# Fitting a nanobody to the acidic, aromatic face of an SH3 domain-containing protein

This site posed a mixed chemical problem: tryptophan and tyrosine rings that invite nonpolar packing lay among acidic loops whose carboxylates are costly to strip of water. The target was an SH3 domain-containing protein from Roseibacillus persicicus. All structures and outcomes here came from computation, and none from an assay.

Target sequence: MKKLTANADYEELDRNPLNLQLGQKVTVGEEDTTWPEWIWCQTDNGLSGYVPKNYLDLENSPQATVTNEFDGTILKVSKGEVIESEFELGGWHWCHDDEGKKGWLPNYLFRHALAE

Starting nanobody: QVQLQESGGGLVQAGGSLRLSCAASGHTFSRYNMGWFRQAPGKEREFVGAIKARGGTTSYADSVKDRFTISRDNAKNTVYLEMNNLKPEDTAVYYCAALKDPFVLTRYPDQYDYWGQGTQVTVSS

Predicted starting complex, target first:
């Protein structure tokens, strides 16, 4: 576990995160260009979002089976807030705050934005 | 890199409607979440609303909710802001912005990577 400081405010305004259960069938689209380990995913009930490719069995793409439970929640942070990273996957950290709220944050949020 | 150009601004009477367009140049428009912001003279740039690149999710500032609609046409590399029931308080320069992070809609202007030059909307009473 690793402590990180957010260099900017970050919040997801969409209140319907994609959540996937083991064995669930989904339809996949394209990998993200910036984060190619994440792939676009849609469920039968209309939810969509990016999911780590290694959480999916992609042998029968565009049909896929979920191989790991996935929580797509994005963590809200304020500039200067210290959070704890539990692990990193494909350029994103799964984090928790000091209130125990959990969610994803991108690694660019923690880079120092210095020129030179 | 992407360049953004707003159009469709102008003078409109209170209660009227106006549709803004934001044309994007660049091959990656379909991956960008897009935002609309506005800035009145002497004020900070204010969030108006945003739309995700995929899935169609939108979000709006409370002050424009139910009056403004954001849509996009990825085939035309264009995002739109349809403004109805305009009020003098809506007078501002309107900016579109692109966010490279496709995972979130954000209200924070500092998170947006590319900005248009703006188009003036003036609502007369």
């Amino acid at each position: 576990m690793k402590k990180l400081t957010a260099n900017a405010d970050y919040e997801e305004l969409d209140r319907n995160p994609l959540n996937l259960q083991l064995g669930q069938k989904v339809t996949v689209g394209e990998e993200d260009t910036t984060w190619p380990e994440w792939i676009w995913c849609q469920t039968d009930n209309g939810l969509s979002g990016y999911v780590p490719k290694n959480y999916l069995d992609l042998e029968n793409s565009p049909q896929a089976t979920v191989t790991n439970e996935f929580d797509g929640t994005i963590l809200k942070v304020s500039k200067g807030e210290v959070i704890e990273s539990e692990f990193e996957l494909g350029g994103w950290h799964w984090c928790h705050d000091d209130e125990g709220k959990k969610g994803w944050l991108p690694n660019y949020l923690f880079r120092h934005a210095l020129a030179e | 890199q992407v360049q953004l150009q707003e159009s469709g601004g102008g003078l409109v009477q209170a209660g009227g409607s106006l549709r803004l367009s934001c044309a994007a140049s660049g091959h990656t428009f379909s991956r960008y979440n897009m935002g609309w912001f506005r800035q009145a003279p002497g004020k900070e740039r204010e969030f108006v609303g945003a739309i995700k690149a995929r899935g169609g999710t939108t979000s709006y500032a409370d002050s424009v909710k139910d009056r403004f609609t954001i849509s996009r046409d990825n085939a035309k590399n264009t995002v739109y802001l349809e403004m109805n029931n305009l009020k003098p308080e809506d007078t501002a320069v309107y900016y579109c912005a692109a966010l490279k992070d496709p995972f979130v809609l954000t209200r924070y202007p500092d998170q947006y990577d590319y900005w248009g030059q703006g188009t003036q909307v003036t609502v007369s009473s």

Numbering is sequential along each chain, without an antibody scheme. Initially, the binder's CDR3 set Phe103 among target Trp35, Trp38, Tyr50 and Trp92, then ran along the target loop from Asp9 to Leu13. CDR2 reached target Glu12, Asp14 and Trp40, while CDR1 touched target Thr33.

Every swap was in the binder. Each mutant was built on and compared with the reference, meaning the best design up to that point.

## The flanks of the site and target Tyr10

Arg54Tyr and Gly55Gln in CDR2, with Arg107Lys and Tyr108Asp in CDR3, underperformed the starting design in silico. The CDR2 swaps added packing against target Tyr50 and a hydrogen bond to target Ser48. However, target Glu11 lost its salt bridge and hydrogen bond to the replaced CDR3 residues. The losses may have outweighed the gains, but no swap was isolated.

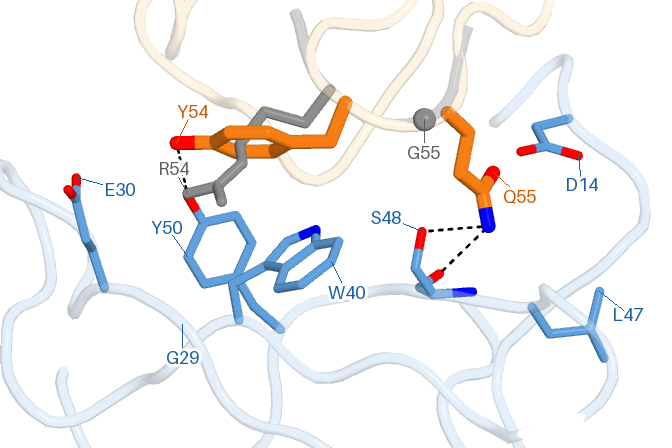
Arg54Tyr and Gly55Gln, with old side chains gray, new ones orange, and target residues including Trp40, Ser48 and Tyr50 blue. These views use one predicted model apiece and draw its polar contacts as dashes; only those that persist from model to model count as bonds in the text.

Val104His in CDR3 was computed to be unfavorable. Valine had rested against target Tyr10, Glu12 and Ile74, whereas histidine hydrogen-bonded to Tyr10 and left Ile74. Binder Asp101 also lost packing, suggesting that a polar ring fitted this spot poorly.

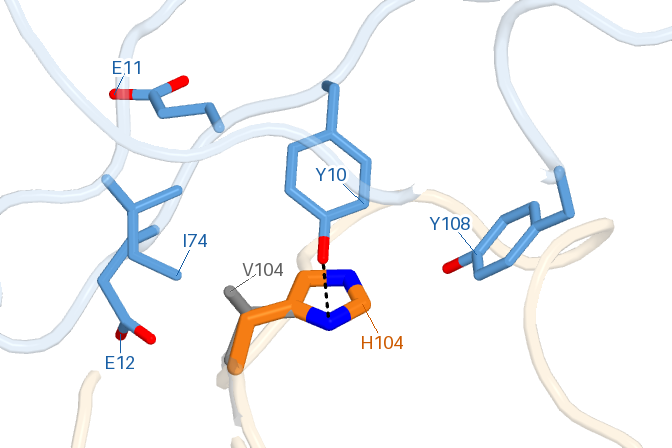
Val104His beside target Tyr10, Glu12 and Ile74.

Gln111Leu, late in CDR3, was strongly favored by the calculation and became the reference. Leucine gave up glutamine's hydrogen bond to the target Asp9 backbone but stayed against target Tyr10. A modest nonpolar side chain plausibly suited that ring better, although the contacts hardly explained so large a gain.

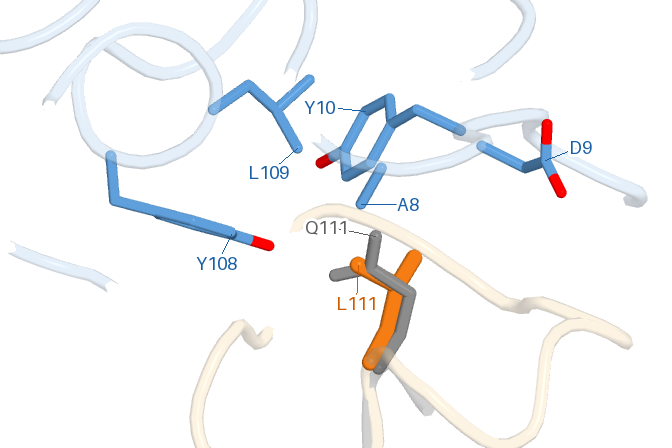
Gln111Leu near target Asp9 and Tyr10.

Together, Arg54His, Thr57His, Leu105Phe and Tyr108Asn were expected to hurt considerably. In CDR3, the new phenylalanine kept the backbone pairing with target Leu13 but lost the backbone hydrogen bond to target Glu12. That glutamate also lost its salt bridge to binder Lys52, so the combination may have unsettled the fit along the acidic loop.

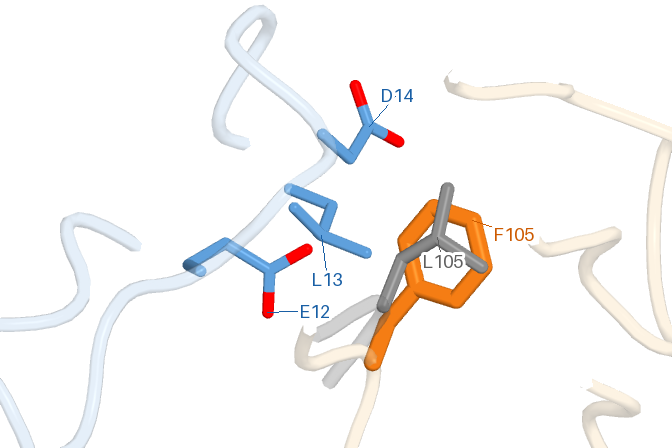
Leu105Phe alongside target Glu12, Leu13 and Asp14.

## The aromatic cluster and its rim

Pro102Ser in CDR3 outperformed the reference in silico and was carried forward. Proline had leaned on target Trp35 and Tyr50, while serine instead hydrogen-bonded to target Asp32. A small hydroxyl donor probably matched this acidic rim better.

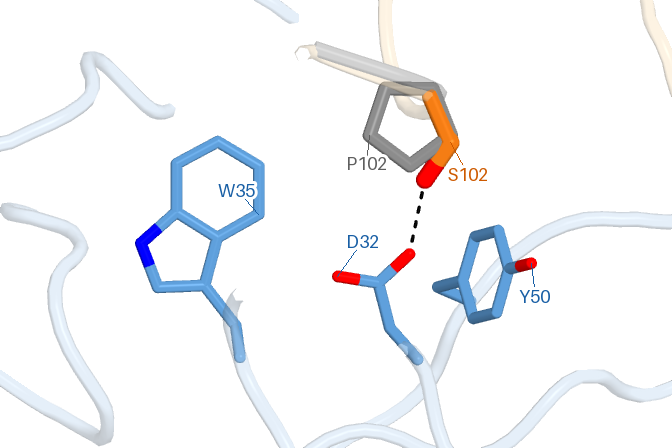
Pro102Ser with target Asp32, Trp35 and Tyr50.

A mutant combining Arg31Tyr, Arg54Phe, Ser59Gly and Leu111Tyr was strongly disfavored by the calculation. Replacing the arginines removed their salt bridges to target Glu30, and the framework glycine scarcely reached target Leu13. Binder Tyr111 gained contact with target Tyr108, while binder Asp101 lost its hydrogen bonds to that residue and target Tyr10. Any of these changes could have contributed.

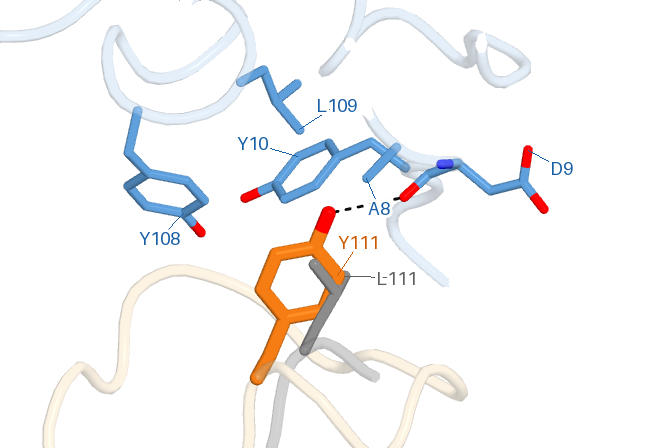
Leu111Tyr near target Asp9, Tyr10 and Tyr108.

Arg31Tyr, Ser59Arg, Phe103Leu and Leu111Ile as a group underperformed by a wide margin in silico. The new framework arginine formed a salt bridge with target Asp14, but CDR1 lost its bridge to target Glu30, and binder Leu103 fell short of target Asp32 and Trp35. Thinner coverage of the aromatic cluster was one possible cause.

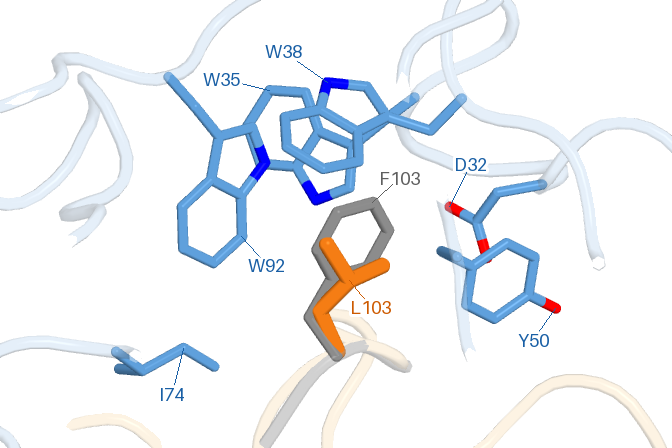
Phe103Leu among target Trp35, Trp38, Tyr50 and Trp92.

Phe103Leu alone was computed to be highly unfavorable. Leucine touched the same target residues as phenylalanine, though binder Asp101 slipped off target Trp35. Contact partners therefore explained little. Presumably the broad, flat ring filled the space between the target's aromatics in a way that a smaller, branched chain could not.

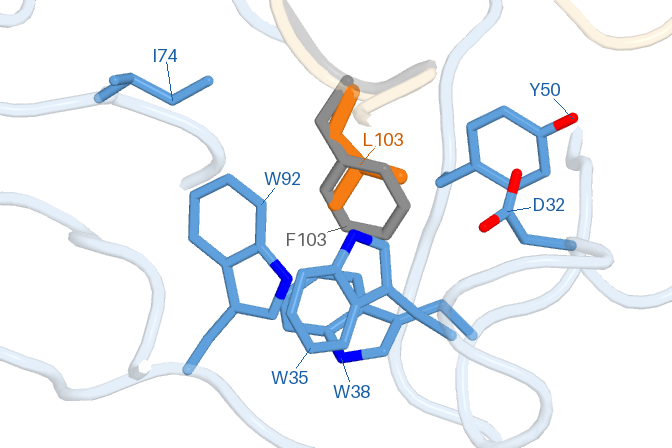
Phe103Leu with target Asp32, Trp35, Trp38, Tyr50 and Trp92.

Asp101Tyr in CDR3 was expected to hurt severely. Aspartate had hydrogen-bonded to target Tyr10 and Tyr108 while lying against target Trp35. The mutant could not be placed reliably, so its contacts were unknown. A compact carboxylate is a good acceptor for tyrosine hydroxyls, and a bulky ring probably could not take over that role.

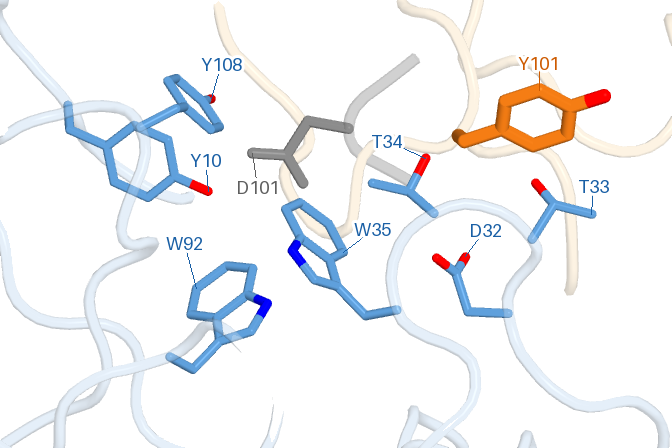
Asp101Tyr, overlaid on the earlier design's pose, near target Tyr10, Trp35 and Tyr108.

## The loop around target Leu13 and the Trp40 edge

The CDR3 swaps Val104Ile, Leu105Ile, Arg107Lys and Asp110Ser were jointly computed to be favorable, and all entered the reference. Binder Ile104 reached target Ile74, Ile105 preserved the backbone bonds to target Glu12 and Leu13, and binder Thr106 gained a hydrogen bond to the target Glu11 backbone. Lysine gave up arginine's salt bridge with Glu11 but also its close approach to positively charged target Arg15. Binder position 110 made no lasting contact before or after. Snugger packing may have helped, though the credit belonged to the whole set.

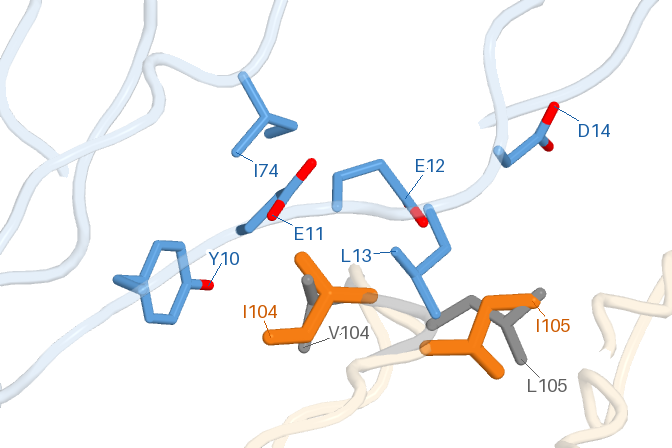
Leu105Ile and Val104Ile beside target Tyr10, Glu12, Leu13 and Ile74.

Arg54Leu in CDR2 was computed to be about neutral and was not kept. Leucine stayed against target Trp40 without arginine's salt bridge to target Glu30 or hydrogen bond to target Tyr50. Those polar links apparently added little, perhaps because water competed for them.

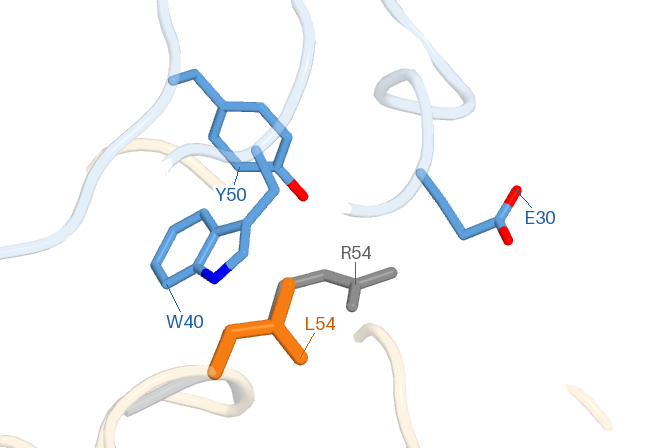
Arg54Leu with target Glu30, Trp40 and Tyr50.

For Ile105Asp, the calculation was strongly unfavorable. Isoleucine had covered target Leu13 while its backbone bonded to the loop, and no dependable arrangement emerged with aspartate. A likely reason was the loss of nonpolar packing, combined with a new negative charge near target Glu12 and Asp14.

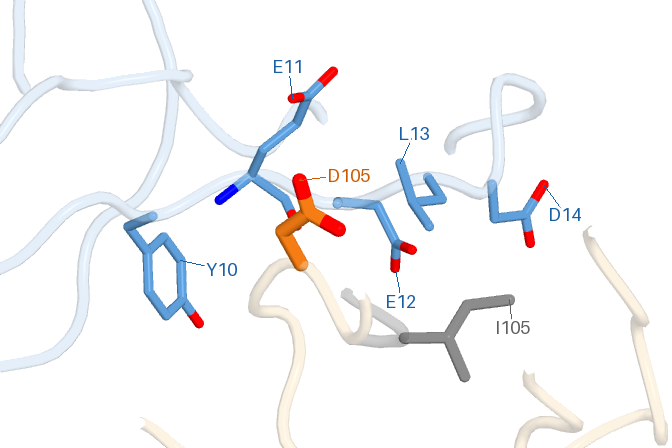
Ile105Asp, superimposed on the earlier design's pose, by target Glu12, Leu13 and Asp14.

The mutant carrying Arg54Phe, Thr57Ser, Lys100Arg and Ile105Leu underperformed in silico. Serine gained a hydrogen bond to target Asp14, phenylalanine retained only the packing on target Trp40, and binder position 100 still just grazed target Thr34. Leucine kept its backbone bonds but no longer packed against target Leu13, and binder Thr106 lost its hydrogen bond, hinting at a looser fit along the loop.

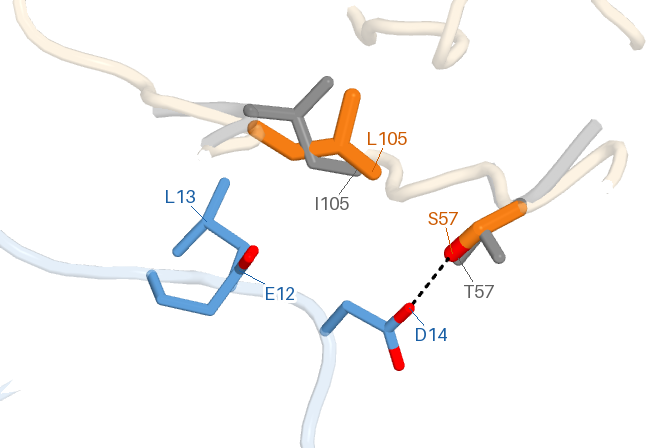
Ile105Leu and Thr57Ser near target Glu12, Leu13 and Asp14.

## CDR3 around target Asp9, Tyr10 and Tyr108

Leu111Phe was heavily disfavored by the calculation. Leucine had touched only target Tyr10, while phenylalanine also reached target Asp9, Tyr108 and Leu109. Meanwhile, the binder's own Tyr108 came away from target Glu11. The larger ring may have displaced its neighbors, a reminder that wider contact need not mean a better fit.

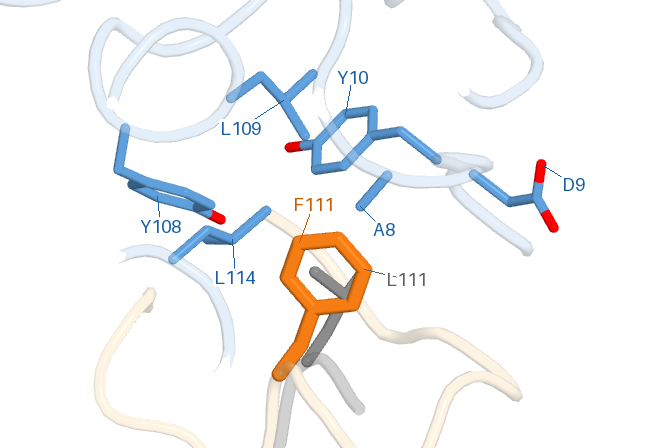
Leu111Phe among target Asp9, Tyr10, Tyr108 and Leu109.

Combining Arg31Leu, Asp101Glu, Ile104Leu and Leu111Trp was expected to hurt greatly. The replaced residues had held target Thr33 and surrounded target Tyr10, but the mutant's placement was too uncertain to interpret. A longer acid and a bulky indole could both have crowded that tyrosine.

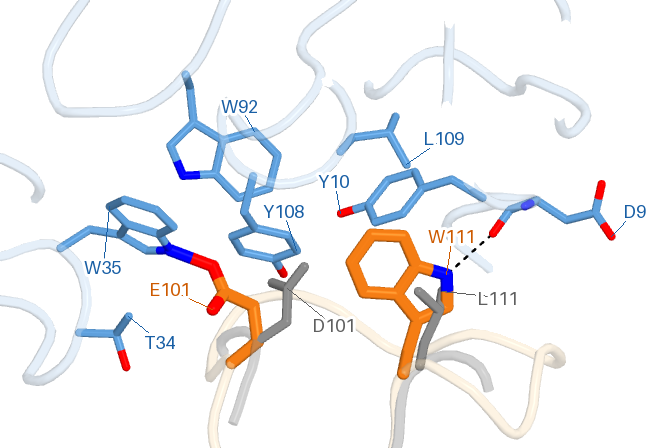
Asp101Glu and Leu111Trp with target Tyr10, Trp35 and Tyr108.

With Arg54Leu, Thr57Arg, Ile104Phe and Ile105Asn, the design underperformed sharply in silico. No trustworthy complex was predicted. Since Arg54Leu alone had been neutral, suspicion fell on the other swaps, particularly those removing the isoleucines that had met target Ile74 and Leu13.

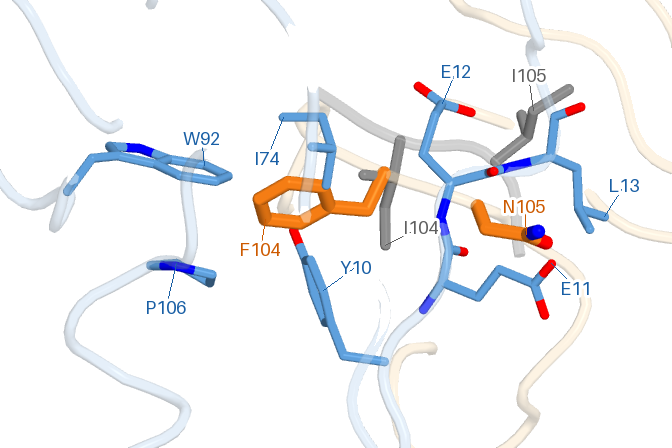
Ile105Asn and Ile104Phe, laid onto the earlier design's pose, near target Tyr10, Leu13 and Ile74.

Tyr108Asn in the binder's CDR3 made essentially no computed difference, so tyrosine stayed. Packing along target Asp9, Tyr10 and Glu11 gave way to a hydrogen bond with the Asp9 backbone, apparently an even trade.

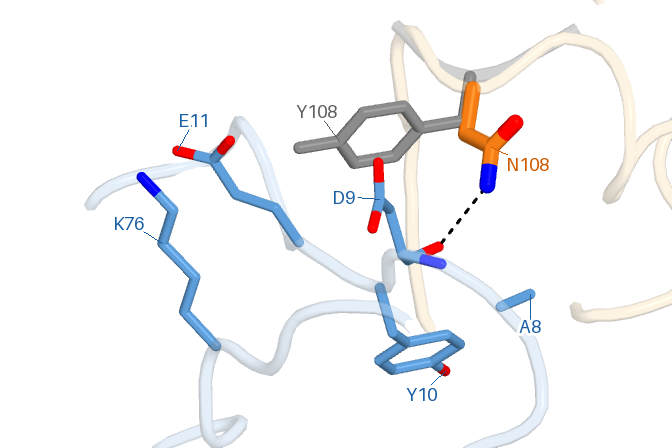
Tyr108Asn beside target Asp9, Tyr10 and Glu11.

Asp101Glu, Ile104Leu, Ile105Thr and Tyr108Arg were together computed to be very unfavorable. The original residues had lined the target loop from Asp9 to Leu13. The mutant had no reliable predicted position, so contacts could not show which swap mattered.

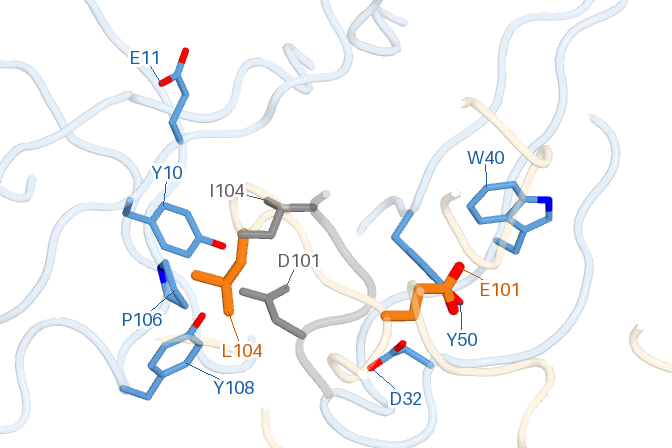
Asp101Glu and Ile104Leu, mapped onto the earlier design's pose, with target Tyr10, Glu11 and Tyr108.

## The interface as a whole

The best design carried Pro102Ser, Val104Ile, Leu105Ile, Arg107Lys, Asp110Ser and Gln111Leu, all in CDR3. It far outperformed the start in silico, and its interface was predicted with confidence.

Final nanobody: QVQLQESGGGLVQAGGSLRLSCAASGHTFSRYNMGWFRQAPGKEREFVGAIKARGGTTSYADSVKDRFTISRDNAKNTVYLEMNNLKPEDTAVYYCAALKDSFIITKYPSLYDYWGQGTQVTVSS

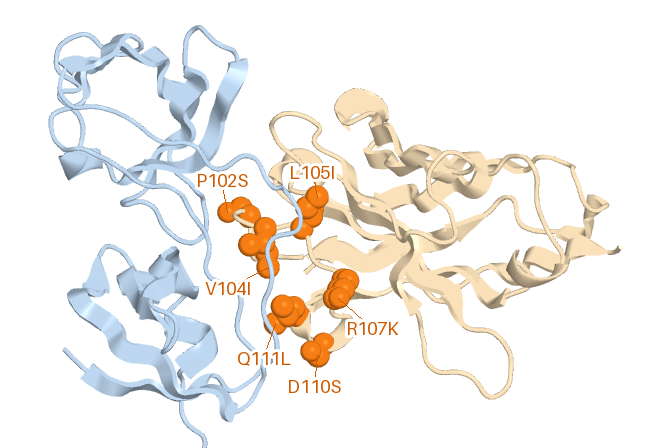
The final complex, with the target pale blue, the binder pale orange and side chains that differ from the start as orange spheres.

The predictions favored an interface carried by the binder's CDR3. At its center, aromatic Phe103 filled the target's tryptophan-rich cluster, the short carboxylate of Asp101 linked target Tyr10 and Tyr108, and Ser102 offered a hydroxyl to target Asp32. Medium-sized aliphatic side chains were preferred around them: isoleucines at binder positions 104 and 105, adopted as part of a set, against target Ile74 and Leu13, and leucine at 111 against target Tyr10. Binder positions 54 and 108 were more forgiving, accepting leucine and asparagine respectively.

The calculations argued against shrinking binder position 103 to leucine, putting rings at 101, 104 or 111, or placing an acid at 105 beside the target's acidic loop.